Client: The target is 7,8-dihydroneopterin aldolase from Bacteroidota: MLTVHLEDLVFHAHHGVYSGESAVGNSFQVSLSVSYDEENIKLNDLQNVINYEELYNIVKKRMAIPMPLLEEVAESIIRKIRHEYAKIKKVSITILKLNAPIEGIHGKVGITLTKKFD

The starting antibody Fv, numbered sequentially along each chain, is: VH: QVQLVQSGAEVRKPGASVTVSCKTSGYTFDFAYFVWVRQAPGQGLEWMGVIHLEFGTKYFAQKFKGRVTLTRDTSTSTVFMELSSLRSDDTAIYYCARFSLRLGDDDEFHLSWFWGQGTLVTVSS VL: DIVMTQSPLSLPVTPGEAASISCRSSQSLLYSDGIGLLDWYLQKPGQSPQLLIYLFSNRYTGVPHRFSGSGSGTEFTLKISRVEAEDVGVYYCMQMMGESTFGQGTKVEIK

This is the structural model for those sequences.
């Protein structure tokens, strides 16, 4: 099982569209892991290696789309990755809101969504 | 087909409260927000607030903060809007609207947006 | 709050003509990658509002192709390429960059 990691990517985004939240955007930290069977590497040359840049572009594009909930953003990213790479066994994504404007909270808050396939 | 059915017309005196219900009928599995919008006679639309059916997350327009209460009953797919301390200028048709937004595998939006029939609330002394 | 200003407030049209409605916001509604956080609604006489255009340029399901939305930053336009009798009603823009606010409405009527 080979896992590709993208860790601690930072995006500025305006999630919460239609929810009445302020127009002021937030910074989000995204971590992604994609796991697949390393047999695909042996059977196919570099064409079947999951490309870090392609994964980053999927995350970037989906984070740029204003969604009502972080769970929906996470689900949409996983679905897109699965659609582009049908041989994936597992995808896990964590989306954390940085610098939450909540008194007494000085950490990150957010969600993790994990999906397994086959 | 998804429909939103609102409770019937109400008449109230100034200082009273009113509750309008909004029920979803039909099949849906998407997460949903319910938005409340009102329209005074001969005037435009005014956004009042929003509640998430599944999570209960709420936001009230600043104009109505302190007077509007939003609640939900997830078992019946119903949301409730209560407006208190009624004034004559609260006479309006009150609409609920349900939406969900999903992004498909093709990077296209899948938005559902349904409106209730409206509920006339009349406030007169 | 973000103030939405529509023009014109009244728009008499002859069927078959093009129509254009503009909406100005008090602050930018442009999101990264050119997405504008603005919807267009139509309220036909005696009916609930209905969505026409969402996120400034996307036609909602079932909306005829004669409707199109465009804009940049603080200026947004709804165009009707060939107005039909069924298009009469009041058109509203609504922003979703924060606490949602509607424009005042543009009443479209047959001349």

Consultant: All structures and binding outcomes here are computed predictions, not laboratory measurements.

Client: What happens with heavy-chain Gly104 to Asp and light-chain Leu37 to Phe?

Consultant: This mutant is a better predicted binder and becomes the current lead. In CDR-L1, leucine touches only target Val17, while the larger ring also reaches His14 and Pro66. Heavy-chain 104 keeps its backbone hydrogen bond to target Arg62. The broader packing may explain the gain, though neither replacement is isolated.

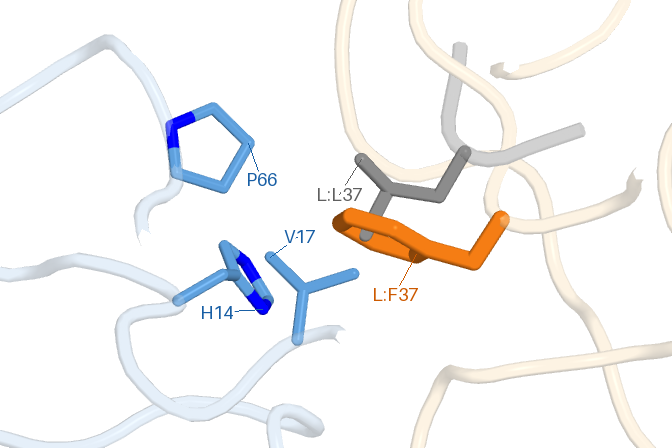
Light-chain Leu37 to Phe beside target His14, Val17 and Pro66, with the old side chain gray, the new orange and target residues blue. Dashes in these pictures mark polar contacts in a single prediction; the discussion ignores those that don't recur across predictions.

Client: And heavy-chain Tyr33 to Ser and Tyr59 to Asp, with light-chain Phe37 to Met and Glu99 to Arg?

Consultant: They are predicted to bind far worse. Three aromatic rings go, which lie against the target around Leu69, Gly20 and Val17 respectively. No reliable pose emerges, so the cause is unclear.

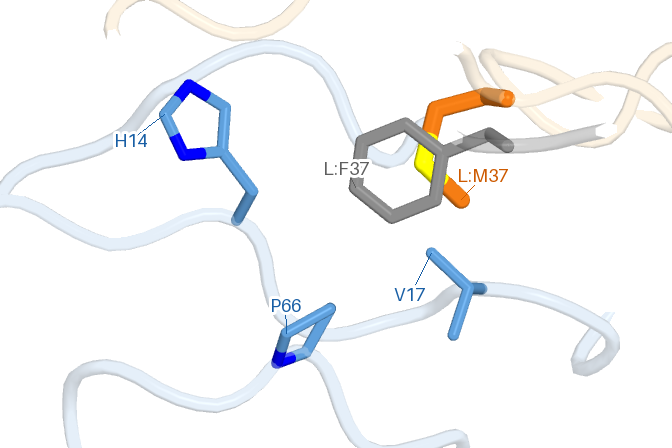
Light-chain Phe37 to Met beside target His14, Val17 and Pro66.

Client: How about heavy-chain Leu111 to Lys with light-chain Phe37 to Tyr?

Consultant: That comes out far behind in the prediction, with no dependable placement. Heavy-chain Leu111 has no stable target contact, so a charge there might disturb CDR-H3 itself. Alternatively, the new hydroxyl may fit poorly near target Val17 and Pro66.

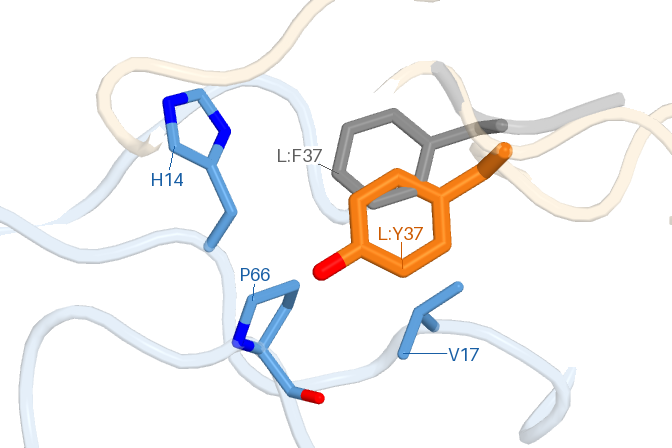
Light-chain Phe37 to Tyr, overlaid on the earlier pose, with target His14, Val17 and Pro66.

Client: What of heavy-chain Phe31 to Ile and Leu101 to Glu, plus light-chain Tyr54 to Gln and Glu99 to Asn?

Consultant: The set is computed to be strongly unfavorable, and its pose is uncertain. Plausible costs are losing the ring against target Glu72 and Glu75, and putting a charge beside hydrophobic target Met67.

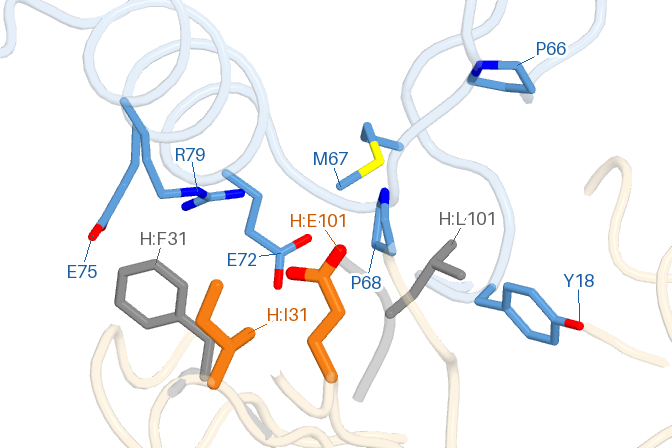
Heavy-chain Leu101 to Glu and Phe31 to Ile, overlaid on the earlier pose, with target Met67, Glu72 and Glu75.

Client: Heavy-chain Phe55 to Ala and Asp107 to Phe?

Consultant: These are predicted to impair binding. Alanine gives up the packing against target Glu71. Heavy-chain Phe107 reaches target Lys80 and His83 but, being uncharged, cannot keep aspartate's salt bridges to Lys61 and Arg62.

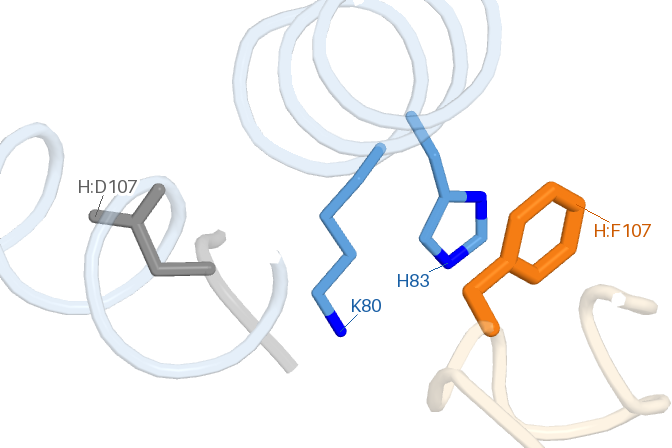
Heavy-chain Asp107 to Phe, with the old binder overlaid on the new pose, near target Lys80 and His83.

Client: What about heavy-chain Leu103 to Val with light-chain Phe37 to Leu?

Consultant: It is a poorer predicted binder. Valine preserves the contacts with target Arg62, Ile65 and Arg79, whereas light-chain Leu37 loses target His14 and Pro66. That suggests, without proving, that the ring matters.

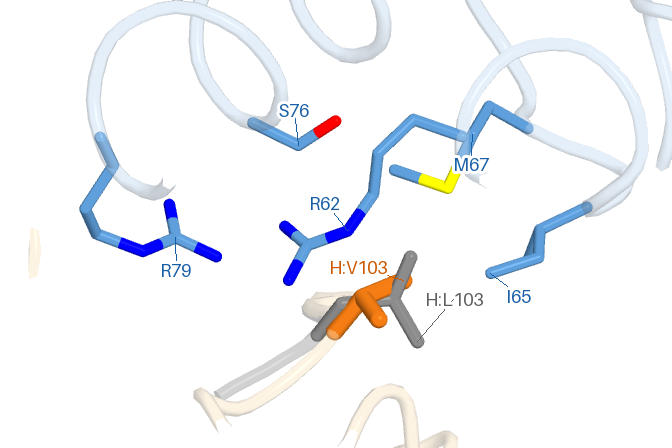
Heavy-chain Leu103 to Val among target Arg62, Ile65 and Arg79.

Client: And heavy-chain Tyr59 to Gln with Asp107 to Tyr?

Consultant: The mutant is predicted to bind worse. Glutamine still touches target Gly20 and adds Glu21. The new tyrosine rests against target Lys80, but the salt bridges to Lys61 and Arg62 disappear, which seems the likelier cost.

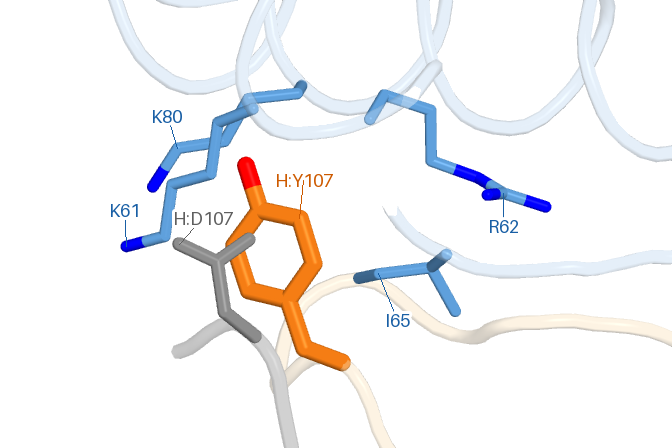
Heavy-chain Asp107 to Tyr near target Lys61, Arg62 and Lys80.

Client: How do heavy-chain Thr57 to Tyr and light-chain Gly98 to Gln fare?

Consultant: They come out ahead in the prediction, and both join the current lead. In CDR-H2, threonine touches only target Leu69. The longer tyrosine keeps that contact and hydrogen-bonds to target Glu21 and the Ser19 backbone. Light-chain 98 only grazes the target before and after, so tyrosine probably contributes more.

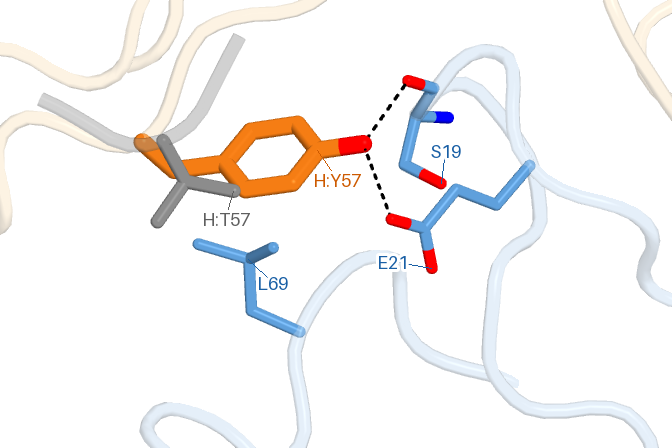
Heavy-chain Thr57 to Tyr with target Ser19, Glu21 and Leu69.

Client: Light-chain Tyr54 to Ile and Leu55 to Ala?

Consultant: That makes a much poorer predicted binder, without a trustworthy pose. Both original residues merely brush the target around Tyr18, so direct contacts do not explain it. They may support neighboring binder loops.

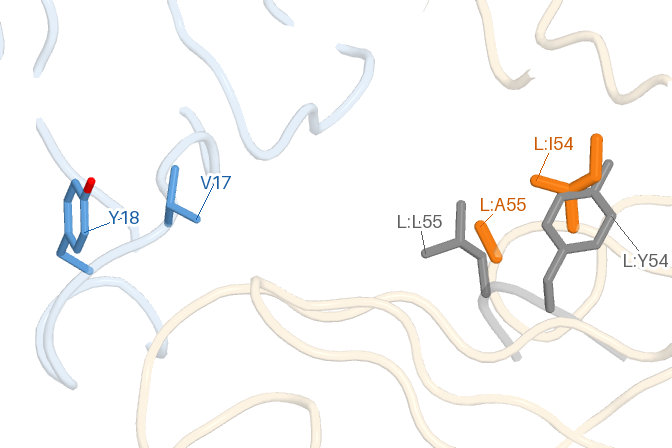
Light-chain Leu55 to Ala and Tyr54 to Ile near target Val17 and Tyr18.

Client: What about heavy-chain Asp104 to Asn and Asp105 to Asn?

Consultant: Predicted binding is essentially unchanged, and the current lead keeps its aspartates. The asparagines retain the backbone hydrogen bonds to target Arg62 and Lys80 and the contacts with His83, so charge appears dispensable at these CDR-H3 positions.

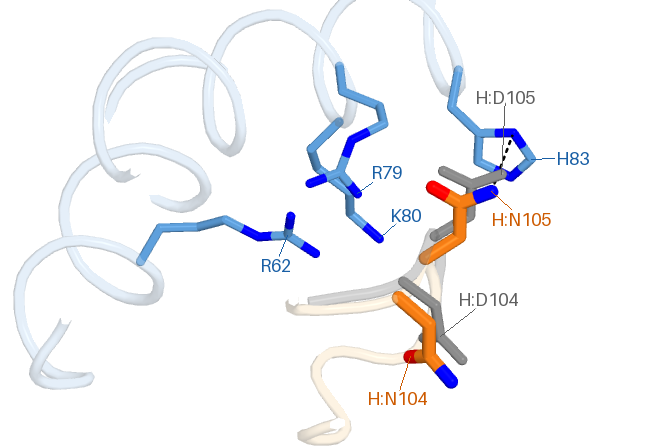
Heavy-chain Asp104 to Asn and Asp105 to Asn with target Arg62, Lys80 and His83.

Client: And heavy-chain Tyr57 to Arg, Tyr59 to Trp and Asp104 to Asn, with light-chain Phe37 to Pro?

Consultant: Together they are predicted to impair binding severely, leaving no credible pose. The asparagine is tolerated in the previous mutant. Likelier causes are losing heavy-chain Tyr57's hydrogen bonds, crowding target Gly20 with tryptophan, or distorting CDR-L1 with proline.

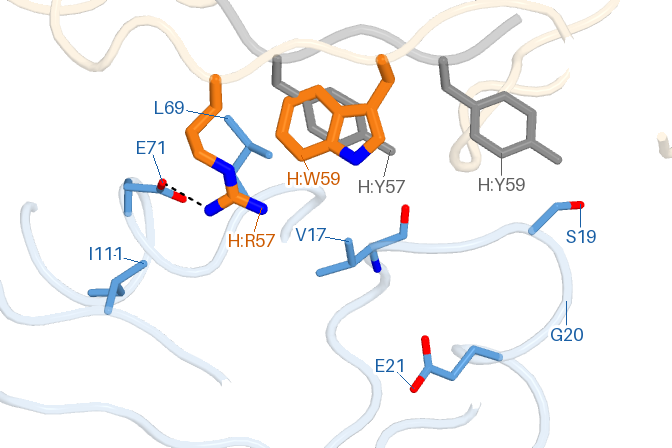
Heavy-chain Tyr57 to Arg and Tyr59 to Trp near target Ser19, Gly20, Glu21 and Leu69.

Client: Heavy-chain Arg102 to Ile with light-chain Met96 to Ser?

Consultant: The pair is computed to be unfavorable. Isoleucine removes a positive charge near target Arg79, but serine loses methionine's packing against target Val17 and Tyr18 and its backbone bond to Tyr18. The pose shifts, and those losses may outweigh any relief from repulsion.

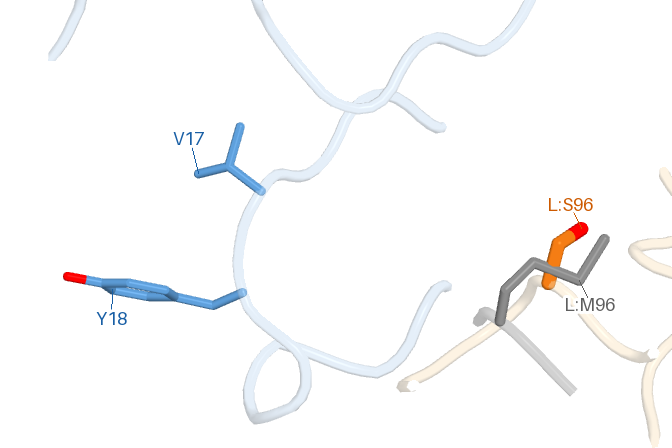
Light-chain Met96 to Ser beside target Val17 and Tyr18.

Client: What of heavy-chain Phe55 to His, Asp105 to His and Asp107 to Trp, with light-chain Glu99 to Asn?

Consultant: This mutant is predicted to bind much worse. Tryptophan packs broadly but forfeits the salt bridges to target Arg62 and Lys80. Heavy-chain His55 scarcely reaches target Glu71, light-chain 99 loses its backbone bond to target Gly20, and the binder shifts. Extra bulk apparently does not compensate.

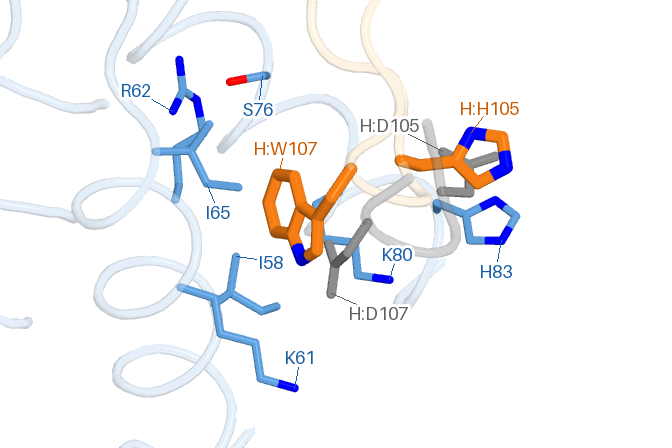
Heavy-chain Asp107 to Trp and Asp105 to His among target Lys61, Arg62, Lys80 and His83.

Client: How about heavy-chain Val50 to Thr and light-chain Tyr31 to Phe?

Consultant: They come out far behind in the prediction. Threonine loosens the packing against target Ser19, and heavy-chain Tyr57 trades its bonds to target Ser19 and Glu21 for one to Glu71. Phenylalanine stays on target His14, swapping Val24 for Pro66. These modest changes do not clearly explain so large a drop.

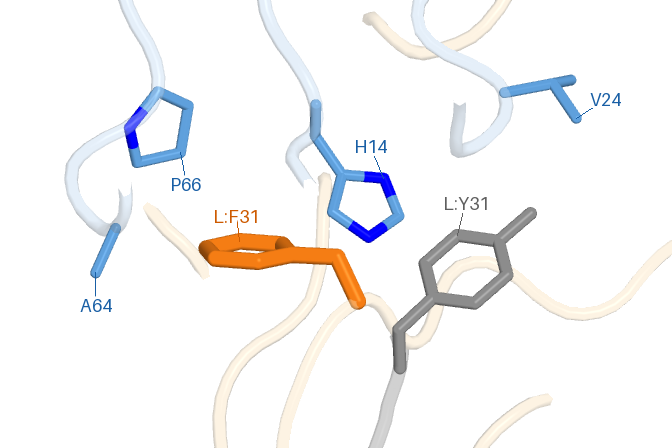
Light-chain Tyr31 to Phe with target His14, Val24 and Pro66.

Client: Heavy-chain Tyr33 to Asp and Asp107 to Asn?

Consultant: This is computed to be highly unfavorable, and no pose is convincing. An acid replaces the ring against target Pro68, Leu69 and Glu72, possibly repelling that glutamate. Asparagine also lacks the charge that pairs with target Arg62 and Lys80.

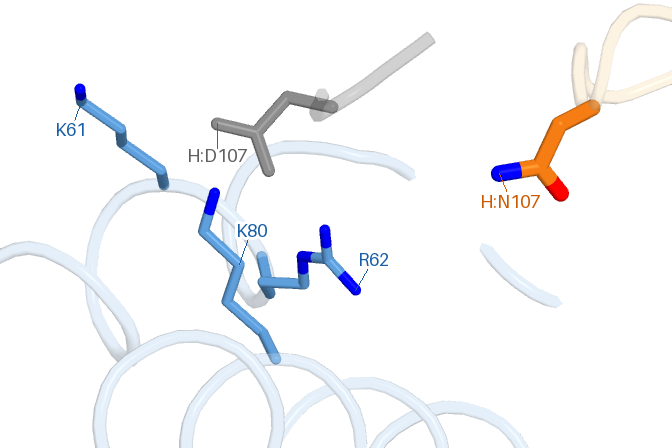
Heavy-chain Asp107 to Asn, overlaid on the earlier pose, with target Lys61, Arg62 and Lys80.

Client: And heavy-chain Tyr33 to Ala and Phe109 to Val, with light-chain Tyr31 to Phe and Ile35 to Tyr?

Consultant: These are predicted to improve binding, and all enter the current lead. Light-chain Tyr35 keeps isoleucine's packing against target His14 and Pro66 and adds a hydrogen bond to the Ala64 backbone. The smaller heavy-chain residues largely withdraw from the target, while heavy-chain Phe99 gains target Pro68 and heavy-chain Tyr57 switches to target Glu71. No single replacement can be credited. Light-chain Phe31 again touches target His14, which casts suspicion on heavy-chain Val50 to Thr for the earlier drop.

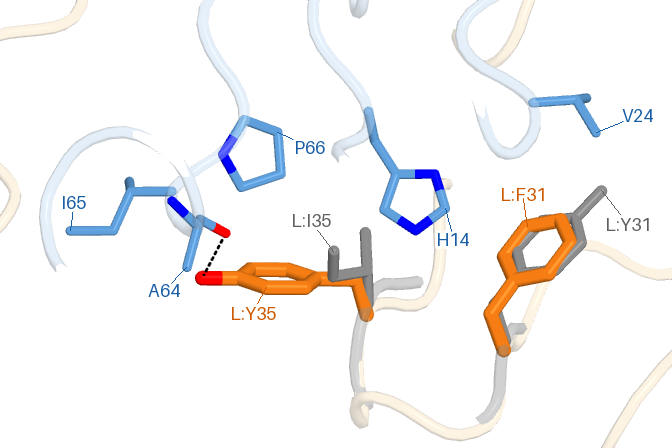
Light-chain Ile35 to Tyr and Tyr31 to Phe with target His14, Ala64 and Pro66.

Client: Which design is best overall?

Consultant: That one, a far better predicted binder than the start, with moderate confidence in its interface. It carries heavy-chain Ala33, Tyr57, Asp104 and Val109, and light-chain Phe31, Tyr35, Phe37 and Gln98: VH: QVQLVQSGAEVRKPGASVTVSCKTSGYTFDFAAFVWVRQAPGQGLEWMGVIHLEFGYKYFAQKFKGRVTLTRDTSTSTVFMELSSLRSDDTAIYYCARFSLRLDDDDEVHLSWFWGQGTLVTVSS VL: DIVMTQSPLSLPVTPGEAASISCRSSQSLLFSDGYGFLDWYLQKPGQSPQLLIYLFSNRYTGVPHRFSGSGSGTEFTLKISRVEAEDVGVYYCMQMMQESTFGQGTKVEIK

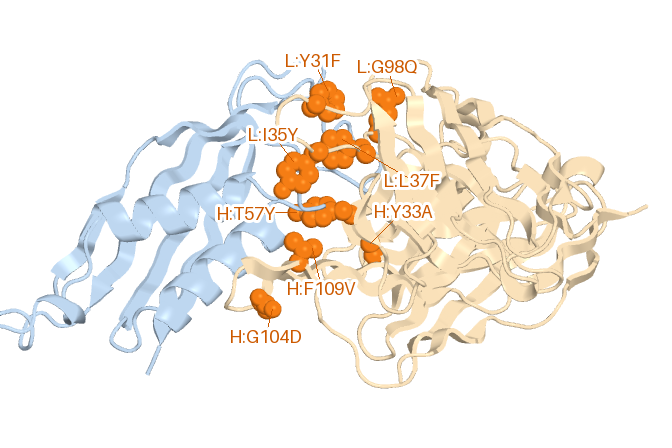
The final complex, with the target pale blue, the binder pale orange and side chains differing from the start as orange spheres.

Client: What does this target want from a binder?

Consultant: Since replacements come in groups, the preferences are inferred. The predictions favor aromatic rings around target His14, Val17 and Pro66, particularly light-chain Phe37 and the hydrogen-bonding Tyr35. They favor enclosing target Tyr18 with hydrophobic light-chain Met96 and heavy-chain Phe99 and Trp113, with light-chain Asp39 as its polar partner.

On the heavy chain, they favor a tyrosine at 57 that packs against target Leu69 and reaches a glutamate, nonpolar residues at 50, 55, 101 and 103, and a negative charge at 107 facing target Lys61, Arg62 and Lys80. Heavy-chain 104 and 105 bond through their backbones and accept Asp or Asn, and 33 need not be aromatic.

The predictions argue against neutralizing heavy-chain 107, putting charges at heavy-chain 33, 101 or 111, replacing light-chain Phe37 or Glu99, and shrinking light-chain 54, 55 or 96.